Side-chain chemistry at an antibody interface with a peptidase

The site on this peptidase poses a problem of mixed chemistry. Its largely helical surface sets arginines, a lysine and glutamates beside leucines and aromatic rings, so a binder must cover nonpolar patches while supplying partners for the charges it takes away from water. Here we compare variants of an antibody Fv against that surface. All structures and binding effects below are inferred by computation rather than observed.

Target sequence: MIKKFKHKGLEELFESGNAKGINPEHTSRLRKILALLETAETLEDMNLPGLHLHQLKGSRRGTWAVRVSGNWRVTFRLKEGDIIDVDYEDYH

Starting Fv: VH: QVQLVQSGAEVKKPGASVKVSCKASGYTFLKYSIHWVRQAPGQGLEWMGYIQAPRGTTKYAQNFQDRVTMTRDTSISTAYMELSRLRSDDTAVYYCARDLDPLSLTDDFGYWGQGTTVTVSS VL: DIVMSQSPSSLSASVGDRVTITCKSSQSLNTTYDDIIFLAWYQQKPGKSPKLLIYWASNRVSGVPDRFSGSGSGTDFTLTISSLQPEDFATYYCQQSLTGVTFGQGTKLEIK

Structure prediction before any mutation:
């Protein structure tokens, strides 16, 4: 279950399908990633070949990322079976 | 073995509503969206919108925004499209469709229902 | 909205012919980061549902005969049938999925 977003545009896509705050090239895949996150009960449910699931390092340890396109990622944390701190980031 | 099976043909009068069902099988219903596409006689394909299964989140094409309602029942893996205030130019075959790849950036409809003919006549 | 224009609207051809259908979009369908292209091709026979042939402009769906090929990028795309078979007489549609979904108006391929 997704409980909390950091990214307002991604939250609007999730809640209403409004893609105004989203790169049009990513909208379809982001919609698909959000649907998967909503149904995920464990981290293993996100460990699919096309997602490149990995944990961030250093001060961001405990945050997980899946690949959207190019350097863009959806990042999130797990807390008591829920998905929180969902963000949409460009890795530079 | 992915299948999308739609409800039967409908004949309606102008001003009525129609609700078409699309029962999905052979895949995890909650992980995909269902798109709706219609085709008037002798015409091309017209996208109407989609519904995402987990939350029922929808996006409608602008031309249908005020007349279409898409819903789903996750307990029976079925999506629904309801079109209200029908006009004679709503006469068409209505299709449900699903993406080939659940994670692709693109929407490429690899699976289609058999179509539901809706006839609107006075 | 992205407009999709196909040409020709119809054509007649004989079995064994090489057939080319074009599709033009009102804006680029390329991605910024990957070689993914927001363009697909469908075949539809009378009374049947559309069948996906090509995705990402040039990738053939498994089970589609290799006489079907897609090419192009940006705004200009081509579907080619290298040696036309009797079962290929149908209507063909291009489709974009960059912003919403839009289909071209269709190209009817008839037997000569």
């Amino acid at each position: 279950m997704i409980k909390k977003f950091k990214h307002k545009g991604l939250e609007e896509l999730f809640e209403s399908g409004n893609a105004k705050g989203i790169n049009p090239e990513h909208t379809s895949r982001l919609r698909k990633i959000l649907a998967l996150l909503e149904t995920a009960e464990t981290l293993e449910d996100m460990n699919l070949p096309g997602l490149h699931l990995h944990q961030l390092k250093g001060s961001r340890r405990g945050t997980w990322a899946v690949r959207v396109s190019g350097n863009w990622r959806v990042t999130f944390r797990l807390k008591e079976g829920d998905i929180i701190d969902v963000d949409y980031e460009d890795y530079h | 073995q992915v299948q999308l099976v739609q409800s039967g043909a409908e004949v309606k009068k102008p001003g009525a509503s129609v609700k078409v069902s699309c029962k999905a099988s052979g895949y995890t219903f909650l992980k995909y969206s269902i798109h709706w596409v219609r085709q008037a006689p002798g015409q091309g394909l017209e996208w109407m919108g989609y519904i995402q299964a987990p939350r029922g989140t929808t996006k409608y094409a602008q031309n249908f925004q005020d007349r279409v309602t898409m819903t789903r029942d996750t307990s029976i893996s079925t999506a629904y499209m309801e079109l209200s205030r029908l006009r004679s130019d709503d006469t068409a075959v209505y299709y449900c469709a699903r993406d080939l790849d659940p994670l692709s950036l693109t929407d490429d409809f690899g699976y289609w229902g058999q179509g539901t003919t809706v006839t609107v006549s006075s | 909205d992205i407009v999709m224009s196909q040409s020709p609207s119809s054509l007649s051809a004989s079995v064994g012919d090489r057939v080319t259908i074009t599709c033009k979009s009102s804006q680029s369908l390329n991605t910024t980061y990957d070689d993914i292209i927001f363009l697909a091709w469908y075949q539809q026979k009378p009374g049947k549902s559309p069948k996906l042939l090509i995705y990402w402009a040039s990738n053939r769906v498994s089970g589609v005969p290799d006489r079907f090929s897609g090419s192009g990028s940006g705004t200009d795309f081509t579907l080619t049938i290298s040696s036309l078979q009797p079962e290929d007489f149908a209507t063909y549609y291009c489709q974009q999925s960059l912003t919403g979904v839009t289909f071209g108006q269709g190209t009817k391929l008839e037997i000569k």

Binder residues carry H: for the heavy chain or L: for the light chain, and target residues have no prefix. Numbering runs sequentially along each chain. Each step makes one substitution in the template, meaning the best design so far.

Step 1. H:L103E is predicted to reduce binding sharply relative to the template. This CDR-H3 leucine rests against the target's L48 and L51, while its backbone hydrogen-bonds to R29. The variant has no reliable pose, but a likely cost is placing a carboxylate against a nonpolar patch. Leucine stays.

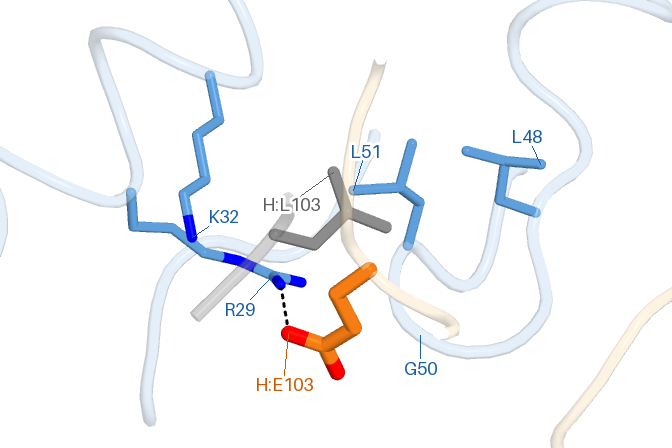
H:L103E, with the old side chain in gray, the new one in orange, and target residues including R29, L48 and L51 in blue. In every panel, a dashed line is a polar contact in that particular model; the discussion ignores those that don't recur across predictions.

Step 2. The modelled interaction of the H:P54Y variant loses strength against the template. In CDR-H2, proline fits against the target's helical residues A35, E38 and T39. Tyrosine may be too large for that space, although the variant cannot be placed with enough certainty to tell. The template is unchanged.

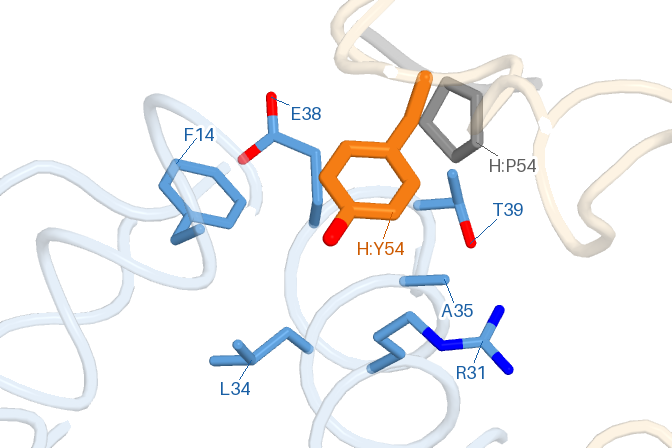
H:P54Y beside target residues A35, E38 and T39.

Step 3. Under H:L103Y, predicted binding is far worse, and no dependable pose emerges. Tyrosine is uncharged, yet like glutamate it is a poor substitute for the leucine on L48 and L51. Together, the two results suggest that this patch selects for shape as well as nonpolar character. Leucine again stays.

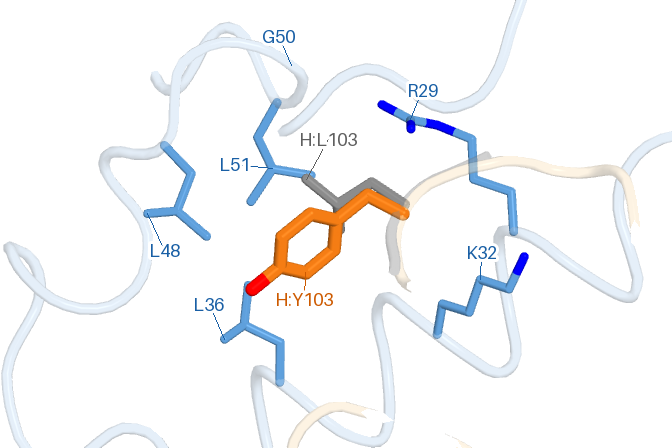
H:L103Y laid onto the template's pose, with target residues L36, L48 and L51.

Step 4. After L:L98N, the binder is expected to show a large loss in affinity. The CDR-L3 leucine lies against P24 and E25 of the target. A polar amide probably covers the proline ring and the glutamate's methylenes less well, though the new contacts are uncertain. The substitution is dropped.

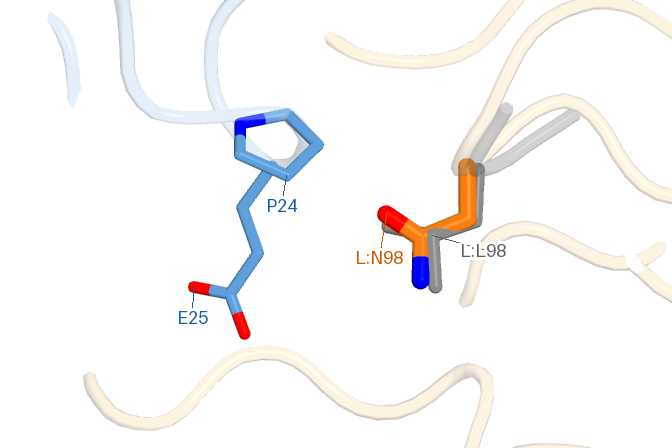
L:L98N with target residues P24 and E25.

Step 5. What H:S104Y does to computed binding is reduce it. This CDR-H3 serine hydrogen-bonds to K32 through its backbone, which tyrosine could in principle also do. A bulky ring may disturb the loop that presents that backbone, but there is no trustworthy pose to confirm it. Serine is retained.

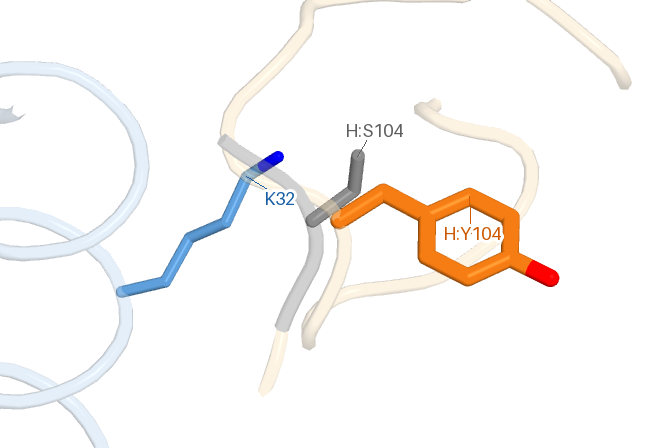
H:S104Y overlaid on the template's pose near target residue K32.

Step 6. The interaction made by the H:L30A variant loses much of its predicted strength. Leucine reaches from CDR-H1 to the target's T39, and a methyl group would probably fall short. With the variant's placement unresolved, that contact alone does not clearly explain so large a loss. The template stands.

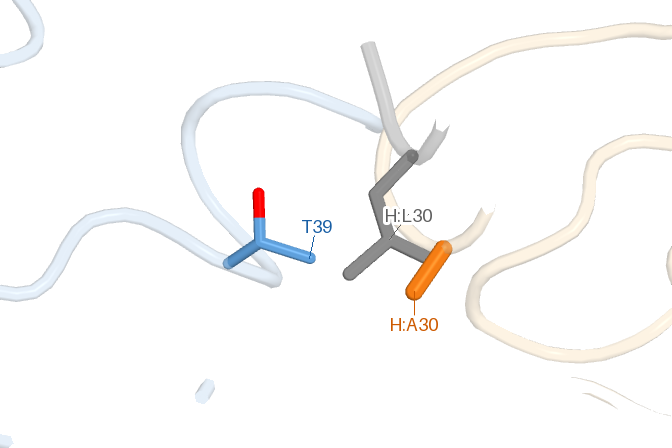
H:L30A with target residue T39.

Step 7. Under L:T32N, modelled binding is much worse. The CDR-L1 threonine hydrogen-bonds to E25 through both its backbone and its side chain. Asparagine can also donate hydrogen bonds, so the difficulty may be reach or geometry, though its own contacts cannot be assigned. Threonine is kept.

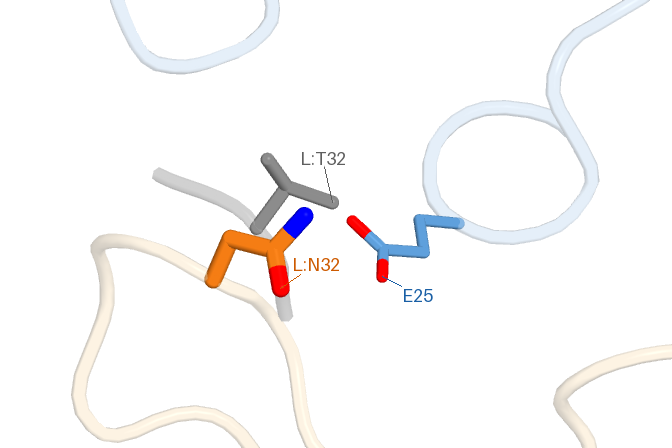
L:T32N with target residue E25.

Step 8. After L:T31S, the binder is predicted to show a large gain in affinity over the template. Threonine here only grazes E25, whereas serine hydrogen-bonds to it. Further along CDR-L1, L:Y33 gains contact with E25 and L:D34 settles against S69. Removing a methyl group plausibly frees the hydroxyl to face the carboxylate and lets the loop sit closer. This variant becomes the template.

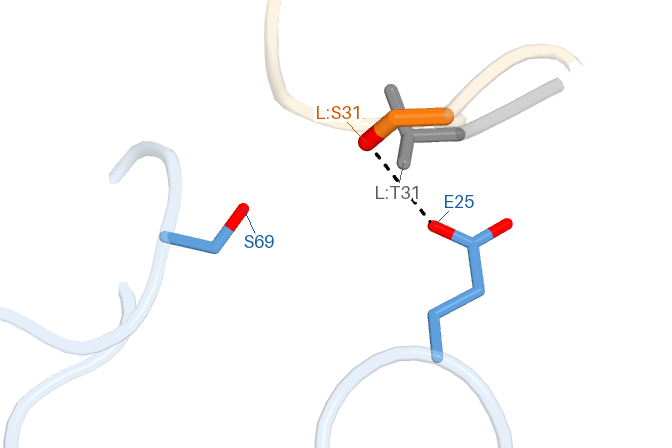
L:T31S with target residues E25 and S69.

Step 9. H:P102L improves predicted binding relative to the template. The CDR-H3 proline makes only marginal contact with K32, and leucine merely brushes K32 and L48. Elsewhere, H:L103 gains packing against I33, while L:Y33 loses its contact with E25. The benefit may therefore be indirect, with the loop adjusting once proline no longer constrains its backbone. The substitution is carried forward.

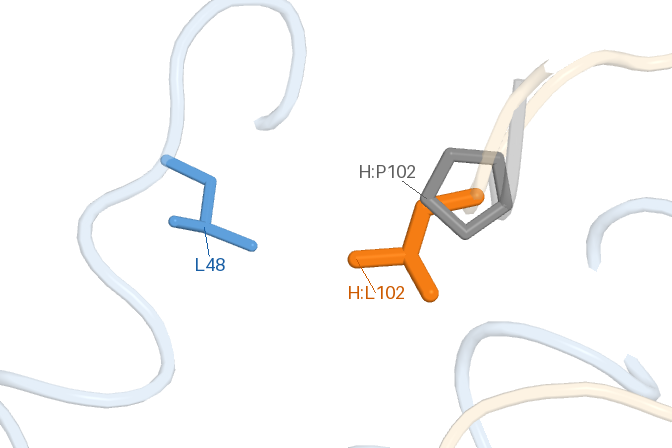
H:P102L with target residue L48.

Step 10. The modelled interaction of the L:Y33F variant keeps about the strength of the template. Tyrosine lies against H26, S69 and W72, and phenylalanine holds those contacts while adding N23 and E25. L:T32 also gains packing on E25. The ring thus seems to matter more than its hydroxyl, and extra contacts need not mean a better design. Tyrosine stays.

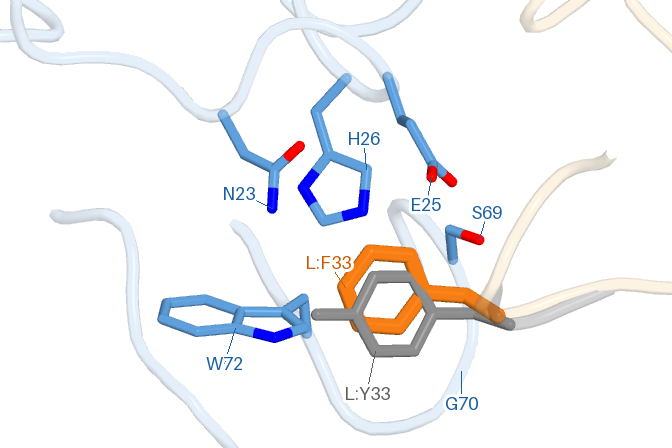
L:Y33F among target residues N23, E25, H26, S69 and W72.

Step 11. Under L:F38R, computed binding is far worse. The CDR-L1 phenylalanine rests on E25. Arginine might seem a natural partner for a glutamate, but in the model it hydrogen-bonds to the E25 backbone and forms no salt bridge. Packing is also lost between H:L30 and T39, H:L105 and H26, and L:Y33 and S69, suggesting that the ring helps seat the wider interface. Phenylalanine is retained.

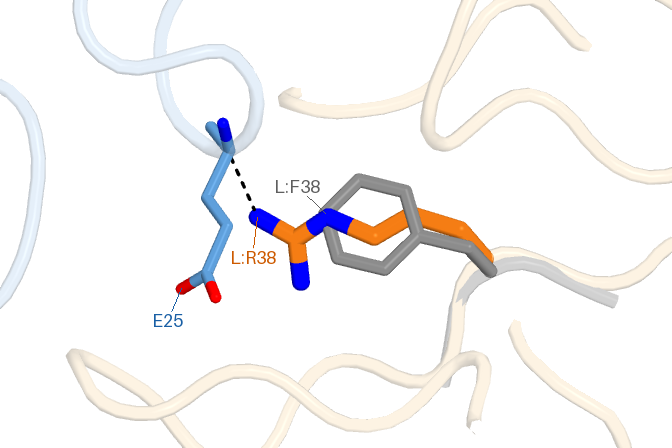
L:F38R with target residue E25.

Step 12. After H:P54V, the binder is expected to gain affinity. Valine meets A35, E38 and T39 just as proline does, while H:R55 loses packing on E38 and H:T57 loses its hydrogen bond to the F14 backbone. These contacts do not explain the gain. A compact branched side chain may simply fit the helix better than either proline or the much larger tyrosine. Valine enters the template.

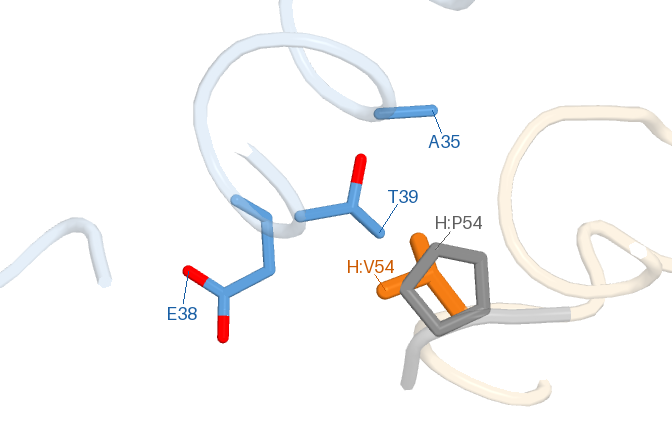
H:P54V beside target residues A35, E38 and T39.

Step 13. What L:T99Y does to predicted binding is essentially nothing. Threonine in CDR-L3 scarcely reaches P24, and tyrosine makes fuller contact with it. This position probably lies at the rim of the interface, where added coverage earns little. The template keeps threonine.

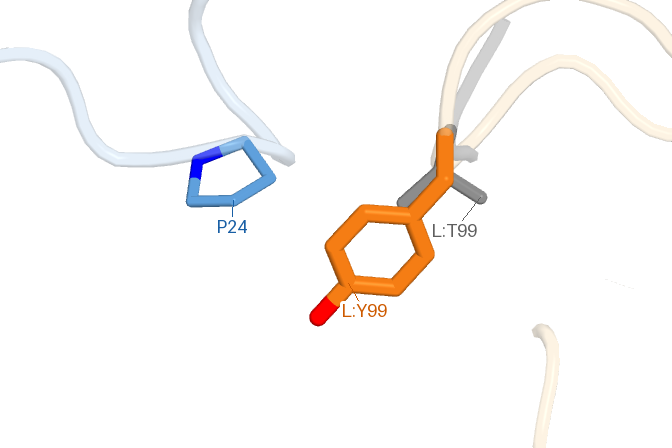
L:T99Y with target residue P24.

Step 14. The computed interaction of the H:Q52M variant gains strength over the template. The CDR-H2 glutamine lies along R31 and hydrogen-bonds to its backbone. Methionine gives up that bond, keeps the packing and also reaches F14. Meanwhile, H:T57 recovers its bond to the F14 backbone and packs against that residue, and H:D99 adds packing on K32. A flexible nonpolar chain, together with these adjustments, appears to outweigh the lost bond. The substitution is adopted.

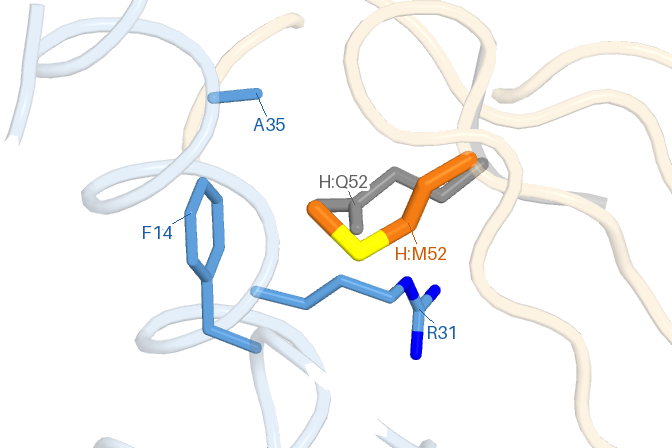
H:Q52M with target residues F14, R31 and A35.

Step 15. Under L:T99R, predicted binding is about the same. Arginine makes fuller contact with P24 than threonine does, while L:Y33 loses a contact with E25 present in the current template. Since an aromatic and a charged replacement are both neutral, the position appears tolerant. Threonine stays.

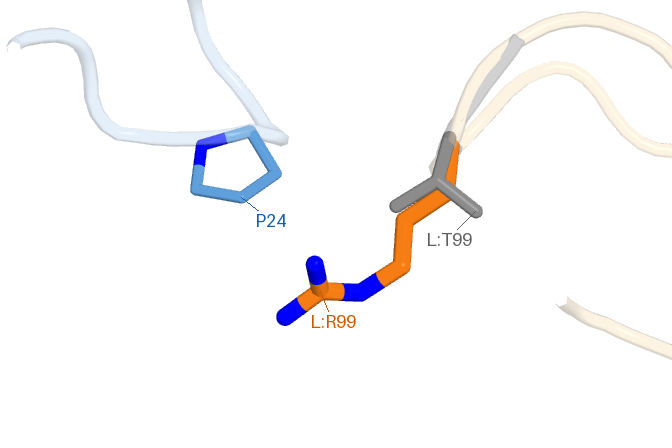
L:T99R with target residue P24.

The best design of the series combines L:T31S, H:P102L, H:P54V and H:Q52M. It is predicted to bind far better than the starting Fv, and its interface is modelled with confidence.

Final Fv: VH: QVQLVQSGAEVKKPGASVKVSCKASGYTFLKYSIHWVRQAPGQGLEWMGYIMAVRGTTKYAQNFQDRVTMTRDTSISTAYMELSRLRSDDTAVYYCARDLDLLSLTDDFGYWGQGTTVTVSS VL: DIVMSQSPSSLSASVGDRVTITCKSSQSLNSTYDDIIFLAWYQQKPGKSPKLLIYWASNRVSGVPDRFSGSGSGTDFTLTISSLQPEDFATYYCQQSLTGVTFGQGTKLEIK

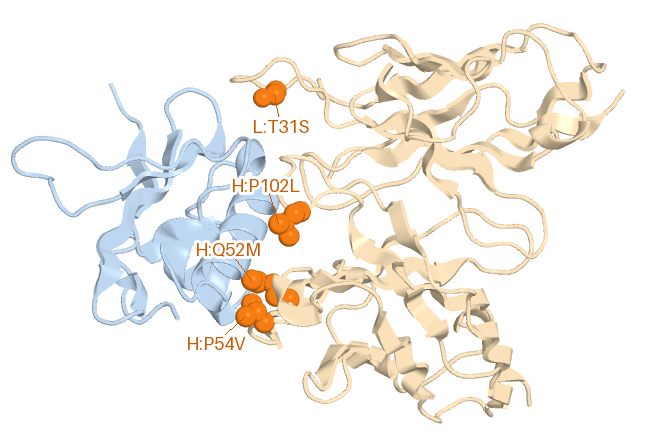
The final complex, with the target in pale blue, the binder in pale orange, and side chains that differ from the start as orange spheres.

For this target, the predictions favor closely fitted nonpolar side chains around a set of polar contacts. In the heavy chain, that means leucine at H:103 for L48 and L51, leucine at H:30 for T39, valine at H:54 against the helix, methionine at H:52 for F14 and R31, and leucine rather than proline at H:102. The modelled salt bridges join H:D99 to K32, H:D107 to R31 and K32, H:R55 to E15, and L:D34 to R67, although no step tests them.

In the light chain, the favored arrangement centers on the target's E25, with small hydroxyl residues (L:S31 and L:T32) to bond to it and nonpolar ones (L:F38 and L:L98) to cover it. Either tyrosine or phenylalanine serves at L:33, and enlarging L:99 offers little. The predictions argue against bulky rings at H:54, H:103 and H:104, charge at H:103 or L:38, asparagine at L:32 or L:98, and trimming H:L30 to alanine.